Reshaping a minibinder against a DUF4919 domain-containing protein

A tyrosine on a loop stands at one end of the site on this target, a DUF4919 domain-containing protein from Bacteroidota. Beyond it lies a largely helical surface of aromatic and aliphatic side chains. Every structure and outcome described here was computed, and no binding was measured.

The target sequence: MIILEDYPFSIEQVFFTAIAYKEMDELEKSLVFFNKYYMLIETILSSGDGLSPETAMVVLNTSDEYSVINAIGFQAEMQSLTRINGKNYDIIKLFENDYNIEELYFDIDLFFGKWK

The starting 66-residue minibinder: MSRKKRSKEENRRIREAGEEELDELEEEVRELRDAADDEDKAARFAFLVMFALIRVLKMIVRILYS

Computed backbone of the complex, before any changes:
């Protein structure tokens, strides 16, 4: 469990760390970070289904949105920013997919305007 | 520095066995999805999550045992 709230690692950073340890033949450390990568994806998917602002997936940075979309197997077409009822969302429009989902809502309020 | 080294052939065997198990798990999930009510939105999302996580695990296996 990560205790340091001021140091949120992006899923992409965790993934590349796992890769780096694999390239160094540090397989036990690589597995630790691959497990962390898996858990971060699972956590975001558990925060909401992304089908409405009320059930938006919660993320801590923009790159995590794309990491989750790619893990599902979707392809992002366009990103837009919107404000709904005082909260900020990224809406990611998707290319054709097997679920006929046209777009996903991500709640970005935790980091919008706060990370410099 | 305790490093474990595996031959390319040993890695390939582990990778292929892992992918085979994940393919079998994926097929079981697909059978559950096909038997489920298409109007159950919560179930549909759960299946999407399961498929996504299986994809992640397959990718990890491919990289870790490359």
């Amino acid at each position: 469990m990560i205790i340091l709230e001021d140091y949120p690692f992006s899923i992409e950073q965790v993934f590349f760390t796992a890769i780096a340890y694999k390239e160094m033949d540090e397989l036990e450390k690589s597995l630790v970070f691959f497990n962390k990568y898996y858990m971060l994806i699972e956590t975001i998917l558990s925060s909401g289904d992304g089908l409405s602002p009320e059930t938006a997936m919660v993320v801590l940075n923009t790159s995590d949105e794309y990491s989750v979309i790619n893990a599902i197997g979707f392809q992002a077409e366009m990103q837009s920013l919107t404000r709904i009822n005082g909260k900020n969302y990224d809406i990611i429009k998707l290319f054709e997919n097997d679920y006929n989902i046209e777009e996903l809502y991500f709640d970005i309020d935790l980091f919008f305007g706060k990370w410099k | 520095m305790s490093r474990k080294k595996r031959s390319k052939e040993e890695n390939r065997r582990i990778r292929e066995a892992g992918e085979e198990e994940l393919d079998e798990l994926e097929e079981e999930v697909r059978e559950l999805r096909d038997a489920a009510d298409d109007e159950d939105k919560a179930a549909r999302f759960a299946f999407l999550v399961m498929f996504a996580l299986i994809r992640v695990l397959k990718m990890i296996v491919r990289i870790l045992y490359s």

The binder began with its second helix laid along the site, from F45 beside the target's G48 and D49 to L64 against the target's F34. Its L48 met the loop tyrosine, Y99. Each step changed binder residues in the working design, the best one up to that point, and was judged against it.

The first step combined V49F, F51K, V56L and S66Y, and predicted affinity was greatly lowered. The binder's V49 had rested on the target's L45, and its V56 on the target's Y37 and Y38, while positions 51 and 66 only grazed the surface. The variant could not be placed reliably, so its contacts were unknown. Larger side chains at 49 and 56 may have crowded the interface, but no single change could be blamed, and none was kept.

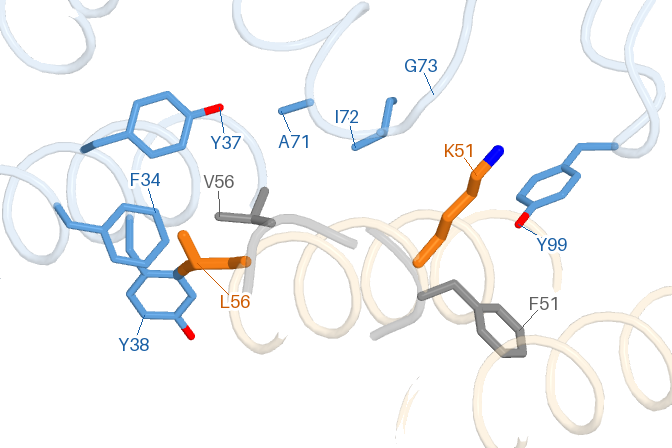
Binder changes V56L and F51K near the target's Y37, Y38 and Y99, with old side chains gray, new ones orange and target residues blue. These views use one predicted model apiece and draw its polar contacts as dashes; the discussion ignores those that don't recur across predictions.

The variant with R3I and K4S behaved as an improved binder in the prediction. In the binder's N-terminal loop, R3 had hydrogen-bonded to the backbone of the target's M24, and K4 had brushed the target's D25. Neither replacement made a lasting contact, so the contacts did not explain the gain, though that hydrogen bond was evidently dispensable. Both changes entered the working design.

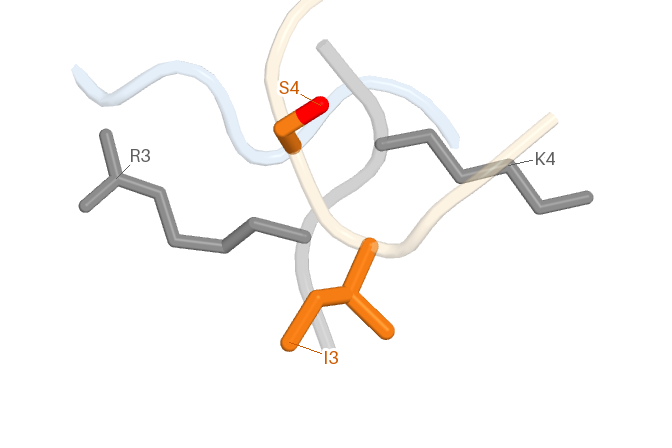
Binder changes R3I and K4S, with the old binder laid onto the new pose and no target residue close enough to be drawn.

Due to L48M, F51R, L53Y and L64S, the modelled interaction was severely undermined, and the set was dropped. The binder's L48 had lain against the target's I72, F74 and Y99, its L53 against Y38 and E42, and its L64 against L31 and F34. Position 51 was peripheral. No dependable pose emerged. Disturbing hydrophobic packing at several points along the helix was plausibly too much at once.

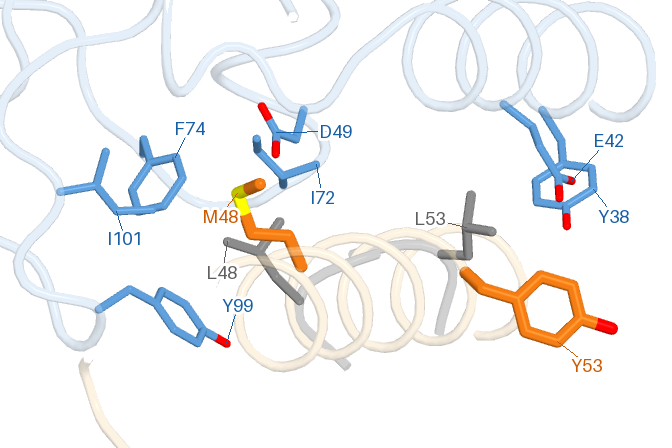
Binder changes L48M and L53Y near the target's Y38, E42, I72, F74 and Y99.

Once F45Y, V49A, A52R and V56T were introduced, the predicted interaction weakened sharply, and none was retained. These binder positions had faced the target's G48 and D49, L45, I72, and Y37 and Y38, respectively. The new placement was too uncertain to read. A52R was a reasonable suspect, since it put a long, charged side chain where a methyl group had met isoleucine, but it was not tested alone.

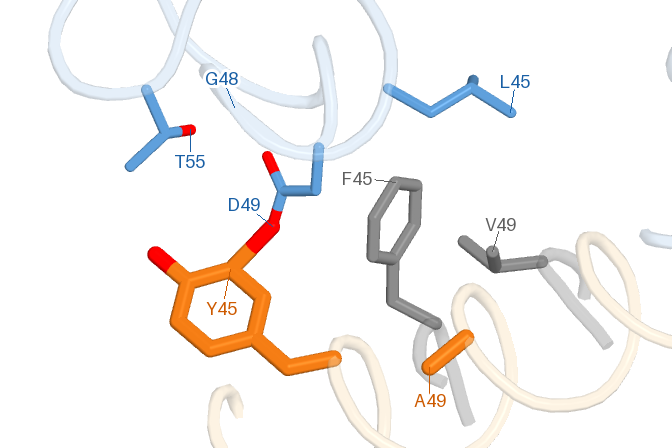
Binder changes F45Y and V49A near the target's L45, G48 and D49.

The variant carrying K5Q, E20A, R44Q and F45I probably bound much worse, by prediction, and was discarded. Binder position 5 lost its contact with the target's D25, and position 20 stayed clear of the target. The binder's Q44 settled against the target's Y99, which arginine had only skimmed, while its I45 met the target's L51 in place of G48 and D49. These mixed shifts did not readily explain so large a loss.

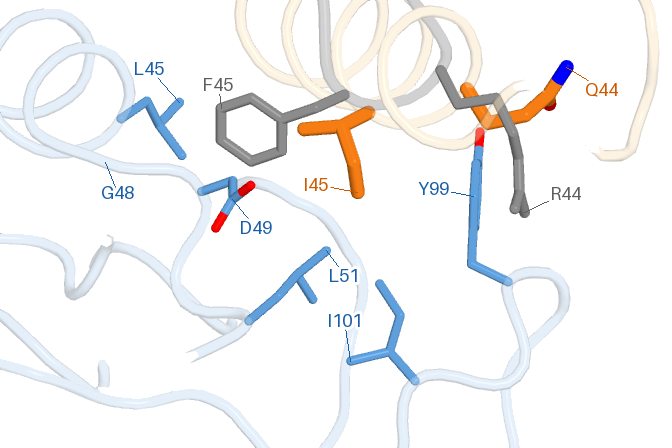
Binder changes F45I and R44Q near the target's G48, D49, L51 and Y99.

Relative to the working design, A42P with V49A made a poorer predicted binder, and the pair was set aside. The binder's A49 still touched the target's L45, as its L53 now did too, but its R55 lost a hydrogen bond to the backbone of the target's N70. Position 42 made no lasting contact either way. Proline can strain a helix and alanine offers less surface than valine, but their effects could not be separated here.

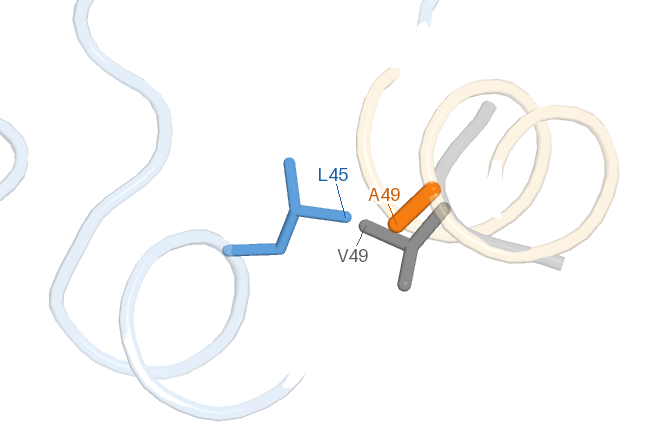
Binder change V49A beside the target's L45.

The next step brought together R33Q, R44Q, F45M and V49A, and computed affinity was raised. The binder's Q33 gained a hydrogen bond to the target's Y99, and its Q44 lay against that same tyrosine. Where phenylalanine had met the target's G48 and D49, the binder's M45 reached D49, L51, I101 and L104, suggesting that a flexible hydrophobic chain suited this patch. The binder's A49 stayed on the target's L45.

Elsewhere, the binder's K41 gained a hydrogen bond to the backbone of the target's N100, and its A52 reached the target's A71. Binder residues L48, R55 and I63 lost their contacts with the target's I72, N70 and F15, respectively. All four changes were carried forward, with the credit shared. R44Q and V49A had each appeared in losing variants, a reminder that a combination's result is not a verdict on every member.

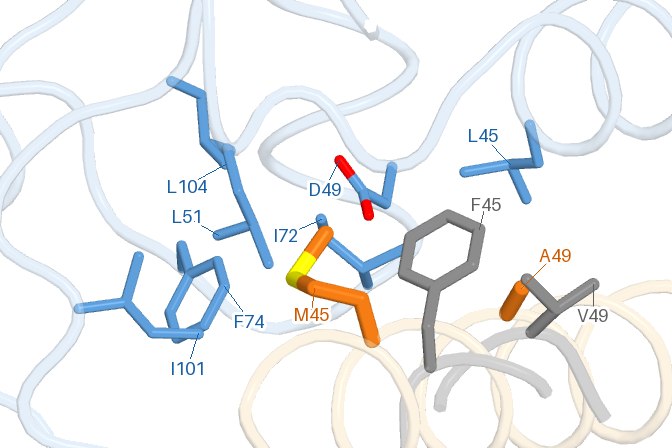
Binder changes F45M and V49A near the target's L45, D49, L51, I101 and L104.

The variant with S2P and I63T behaved as a compromised binder in the model and was rejected. The binder's P2 only brushed the target's E28. Near the end of the second helix, I63 had lain against the target's I19 and F34, whereas threonine kept only F34. A shorter, polar side chain probably covered this hydrophobic spot less well.

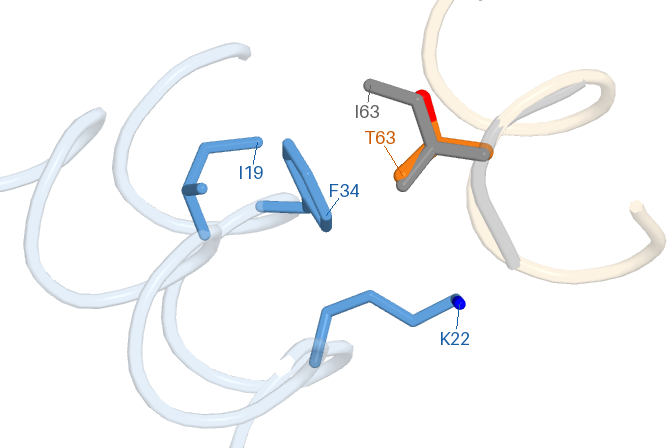
Binder change I63T near the target's I19, K22 and F34.

With S2P and A42P, the predicted interaction was essentially undisturbed, and the working design stood. The binder's P2 made no lasting contact, and its P42 rested on the target's L51, which alanine had only grazed. The backbone hydrogen bond from the binder's K41 moved from the target's N100 to Y99. Both prolines seemed tolerable in this setting, which pointed to I63T as the likelier cause of the preceding loss.

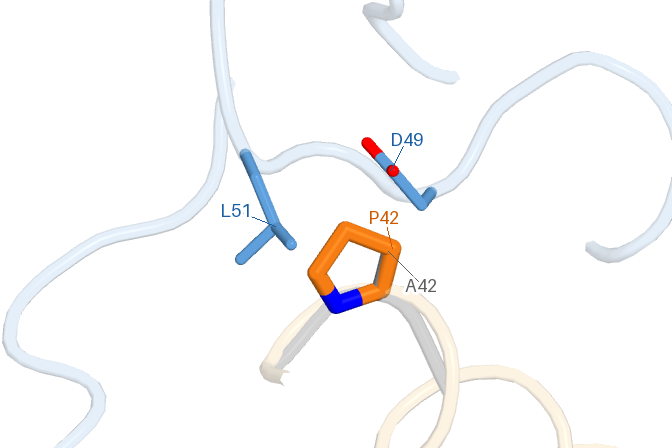
Binder change A42P near the target's D49 and L51.

Once I3L, R6L, A49V and V56I were introduced, the modelled interaction weakened, and they were not adopted. The binder's L3 picked up the target's L27, its L6 stayed out of contact, and its restored V49 met the target's L45 as alanine had. At binder position 56, isoleucine kept the target's Y37 but traded Y38 for I41. That trade, or the extra bulk at 49, may have cost some fit.

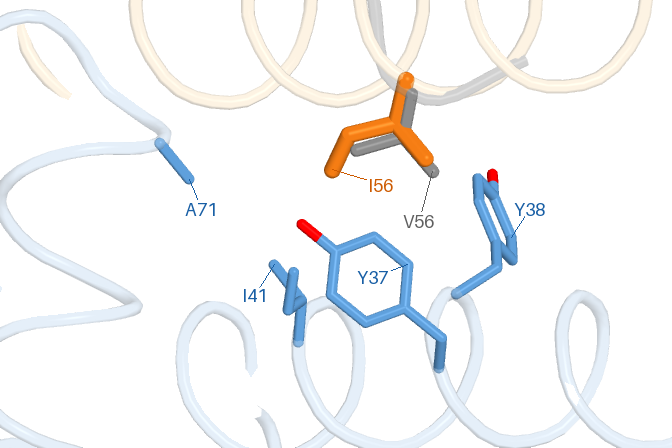
Binder change V56I near the target's Y37, Y38 and I41.

The L48K and A49F variant probably bound worse, as computed, and was dropped. The binder's K48 stayed against the target's F74 and Y99 and hydrogen-bonded to the backbone of I72. Its F49 spread beyond the target's L45 to D49, M57 and I72, and its S66 bonded to the target's K22. However, the binder's Q33 lost its bond to the target's Y99, and its M45 left the target's D49 and L104 for F74. The new contacts may not have repaid that rearrangement, or the cost of a charge among aromatic rings.

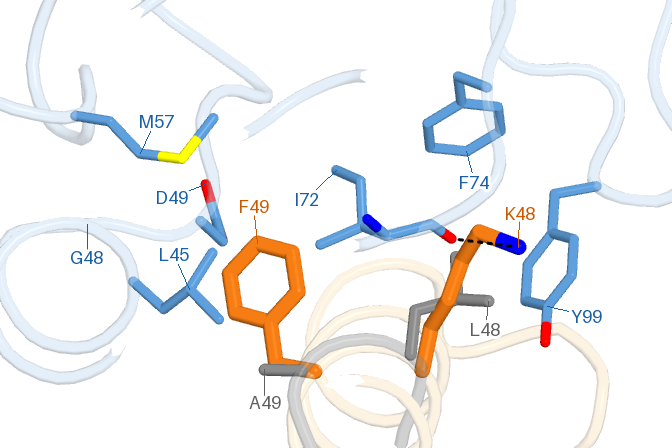
Binder changes L48K and A49F near the target's L45, D49, M57, I72, F74 and Y99.

Relative to the working design, N11K with V56I gave an equivalent predicted binder, so neither was taken up. Binder position 11, in the first helix, stayed away from the target. This time the binder's I56 held both Y37 and Y38 on the target and added I41, while its I63 lost the target's I19. There appeared to be room for an extra carbon at 56, but no clear benefit.

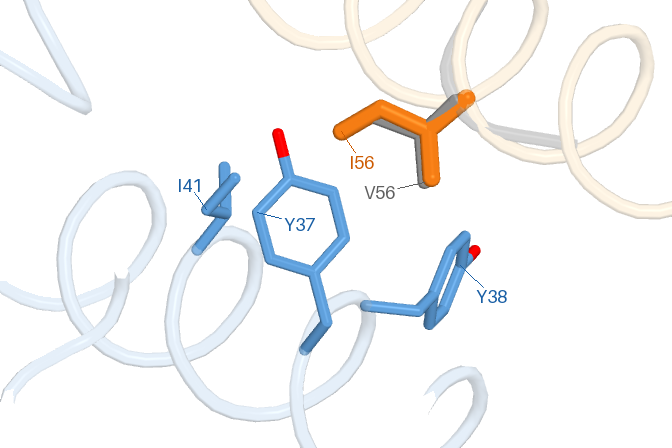
Binder change V56I against the target's Y37, Y38 and I41.

Another step combined S7T, M45I, V56I and S66N, and expected affinity was neither raised nor lowered. The binder's I45 kept the target's D49, L51 and I101 but not L104, and its I56 again added the target's I41. Its T7 and N66 made no lasting contact. The binder's K41 gained the target's L51, while Q33 and I63 lost the target's Y99 and I19. Isoleucine thus seemed an acceptable substitute at 45 here, and the Q33 hydrogen bond not essential. The working design was unchanged.

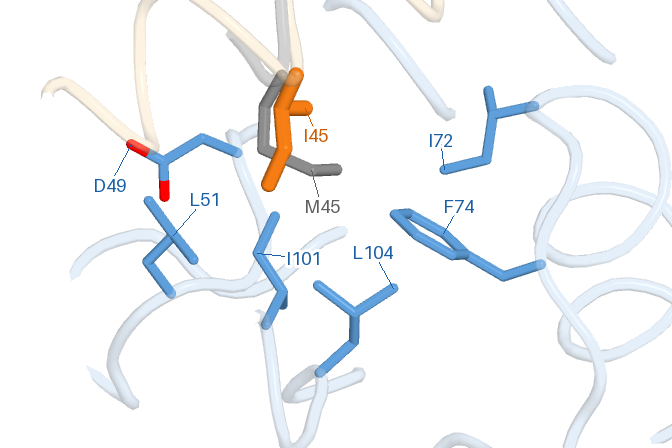
Binder change M45I near the target's D49, L51, I101 and L104.

The variant with L48T and L57Q behaved as a badly compromised binder in the prediction and was discarded. The binder's T48 met the target's I72 instead of F74 and Y99, and its Q57 only skimmed the target's Y38, on which leucine had rested. Its Q33 also lost the bond to the target's Y99, and its M45 shifted from the target's D49 to F74. Both changes withdrew a leucine from an aromatic surface, a likely reason for the loss.

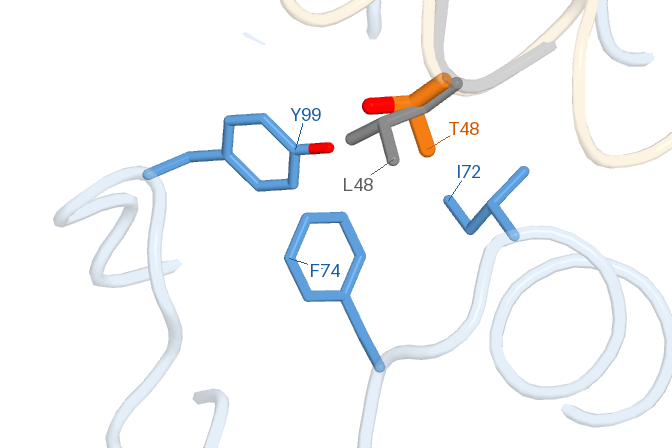
Binder change L48T near the target's I72, F74 and Y99.

Due to K41R, M45Q, L57E and L64M, the computed interaction was deeply undermined, and none was kept. The binder's R41 gave up lysine's hold on the target's N100 and I101, merely grazing L51. Its Q45 bonded to the backbone of the target's G48 and kept D49, but left L51, I101 and L104. Its E57 hardly reached the target's Y38, and its M64 kept the target's F34 while exchanging L31 for L27 and S30. The binder's Q44 and A52 also lost the target's Y99 and A71, though its I63 regained F15. Polar replacements at 45 and 57 probably surrendered too much hydrophobic packing.

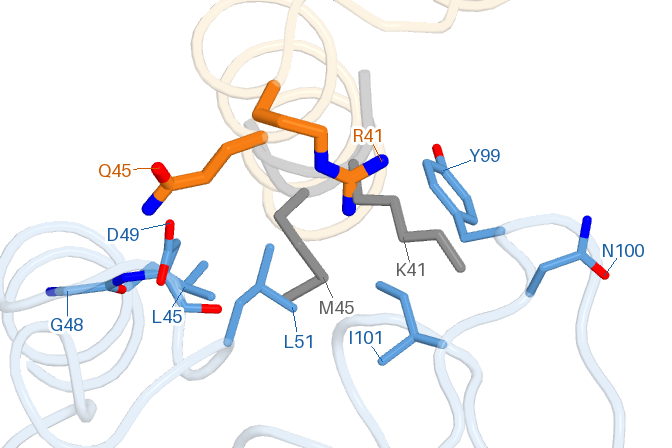
Binder changes M45Q and K41R near the target's G48, D49, L51, N100 and I101.

Once S2P and E31A were introduced, the predicted interaction persisted about unaltered, and the working design stayed as it was. The binder's P2 just brushed the target's E28, and position 31 in its first helix had no lasting contact before or after. The result was consistent with both lying outside the main interface.

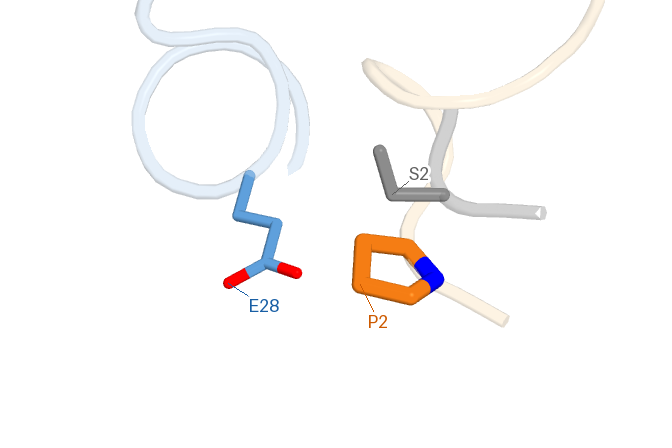
Binder change S2P near the target's E28.

The K41A and V56F variant probably bound far worse, by prediction, and was rejected. Alanine removed the binder side chain that had bonded to the backbone of the target's N100, and phenylalanine put a ring where valine had fitted against the target's Y37 and Y38. No trustworthy pose was found, so the lost anchor and possible crowding both remained candidate causes.

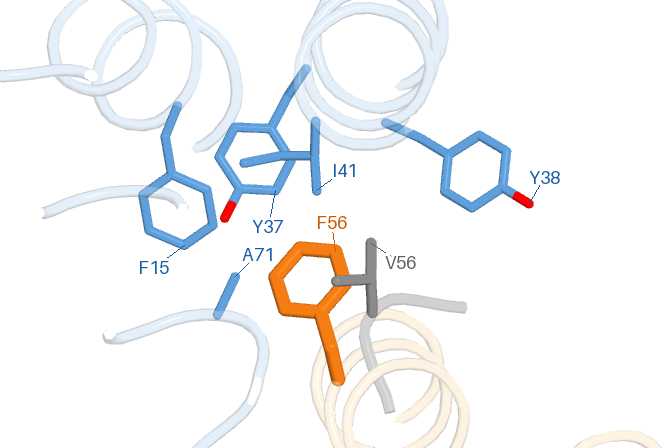
Binder change V56F near the target's F15, Y37, Y38 and I41.

Relative to the working design, R55V with I60Y made a much poorer predicted binder, and both were dropped. The binder's V55 could not replace arginine's hydrogen bond to the backbone of the target's A71. Its Y60 added the target's L31 to F34, but nearby binder residues I63 and L64 lost the target's I19 and F34, as if displaced by the ring. The binder's Q33 lost the target's Y99, although its K41 and L48 gained L51 and I72. Either change could have driven the loss.

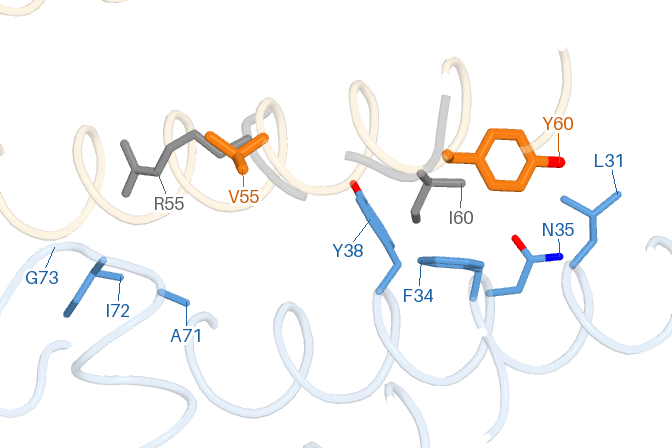
Binder changes I60Y and R55V near the target's L31, F34 and A71.

With M45F and V56I, predicted affinity was lowered, and neither was retained. The binder's F45 kept the target's D49 but turned to L45 and M57, leaving L51, I101 and L104. Its I56 held the target's Y37, Y38 and I41, as in the equivalent variants. That made the rigid ring at 45 the likelier culprit, apparently unable to reach the patch that methionine covered.

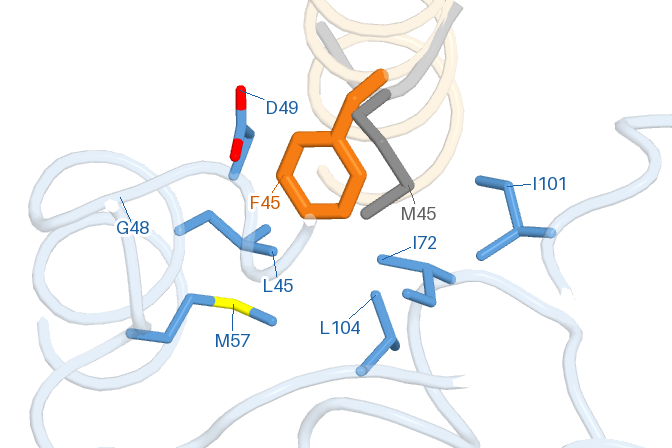
Binder change M45F near the target's L45, D49, M57, I101 and L104.

The best design overall carried R3I, K4S, R33Q, R44Q, F45M and V49A. It was predicted to bind far better than the starting design, with a confidently modelled interface.

Its sequence: MSISKRSKEENRRIREAGEEELDELEEEVRELQDAADDEDKAAQMAFLAMFALIRVLKMIVRILYS

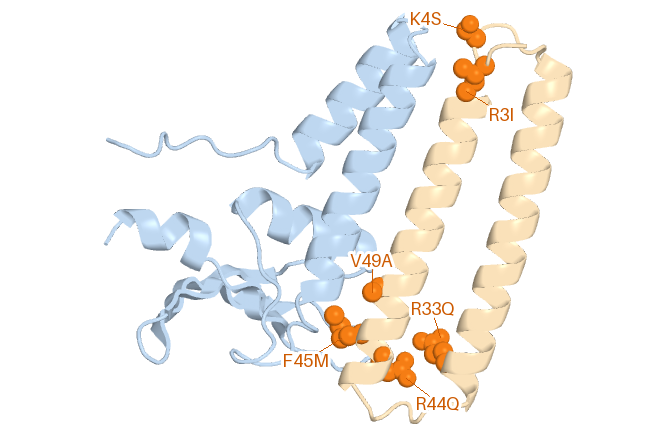
The whole final complex, with the target pale blue, the binder pale orange and side chains that differ from the start as orange spheres.

The predictions favored a helix with a closely fitted hydrophobic face. At binder position 45 they favored methionine, reaching the target's L51, I101 and L104, with isoleucine tolerated in the later background. They favored leucine at 48 against the target's F74 and Y99, and alanine at 49 and 52 against the target's L45, A71 and I72, although A49 helped only as part of a combination. Valine or isoleucine suited 56, against the target's Y37 and Y38. The binder's L53, L57, M59, I60, I63 and L64 continued this face across the target's Y38, F15, F34, I19 and L31.

Around that face, the favored design used the binder's K41 and R55 to bond to the target backbone at N100 and A71, and its Q33 and Q44 to meet the target's Y99. It needed no lasting contact from the N-terminal loop. The predictions argued against polar or charged side chains along the hydrophobic face, aromatic rings at binder positions 45, 49, 56 and 60, and replacing K41 or R55. Those warnings came from combined changes, so they apply more firmly to the pattern than to any single residue.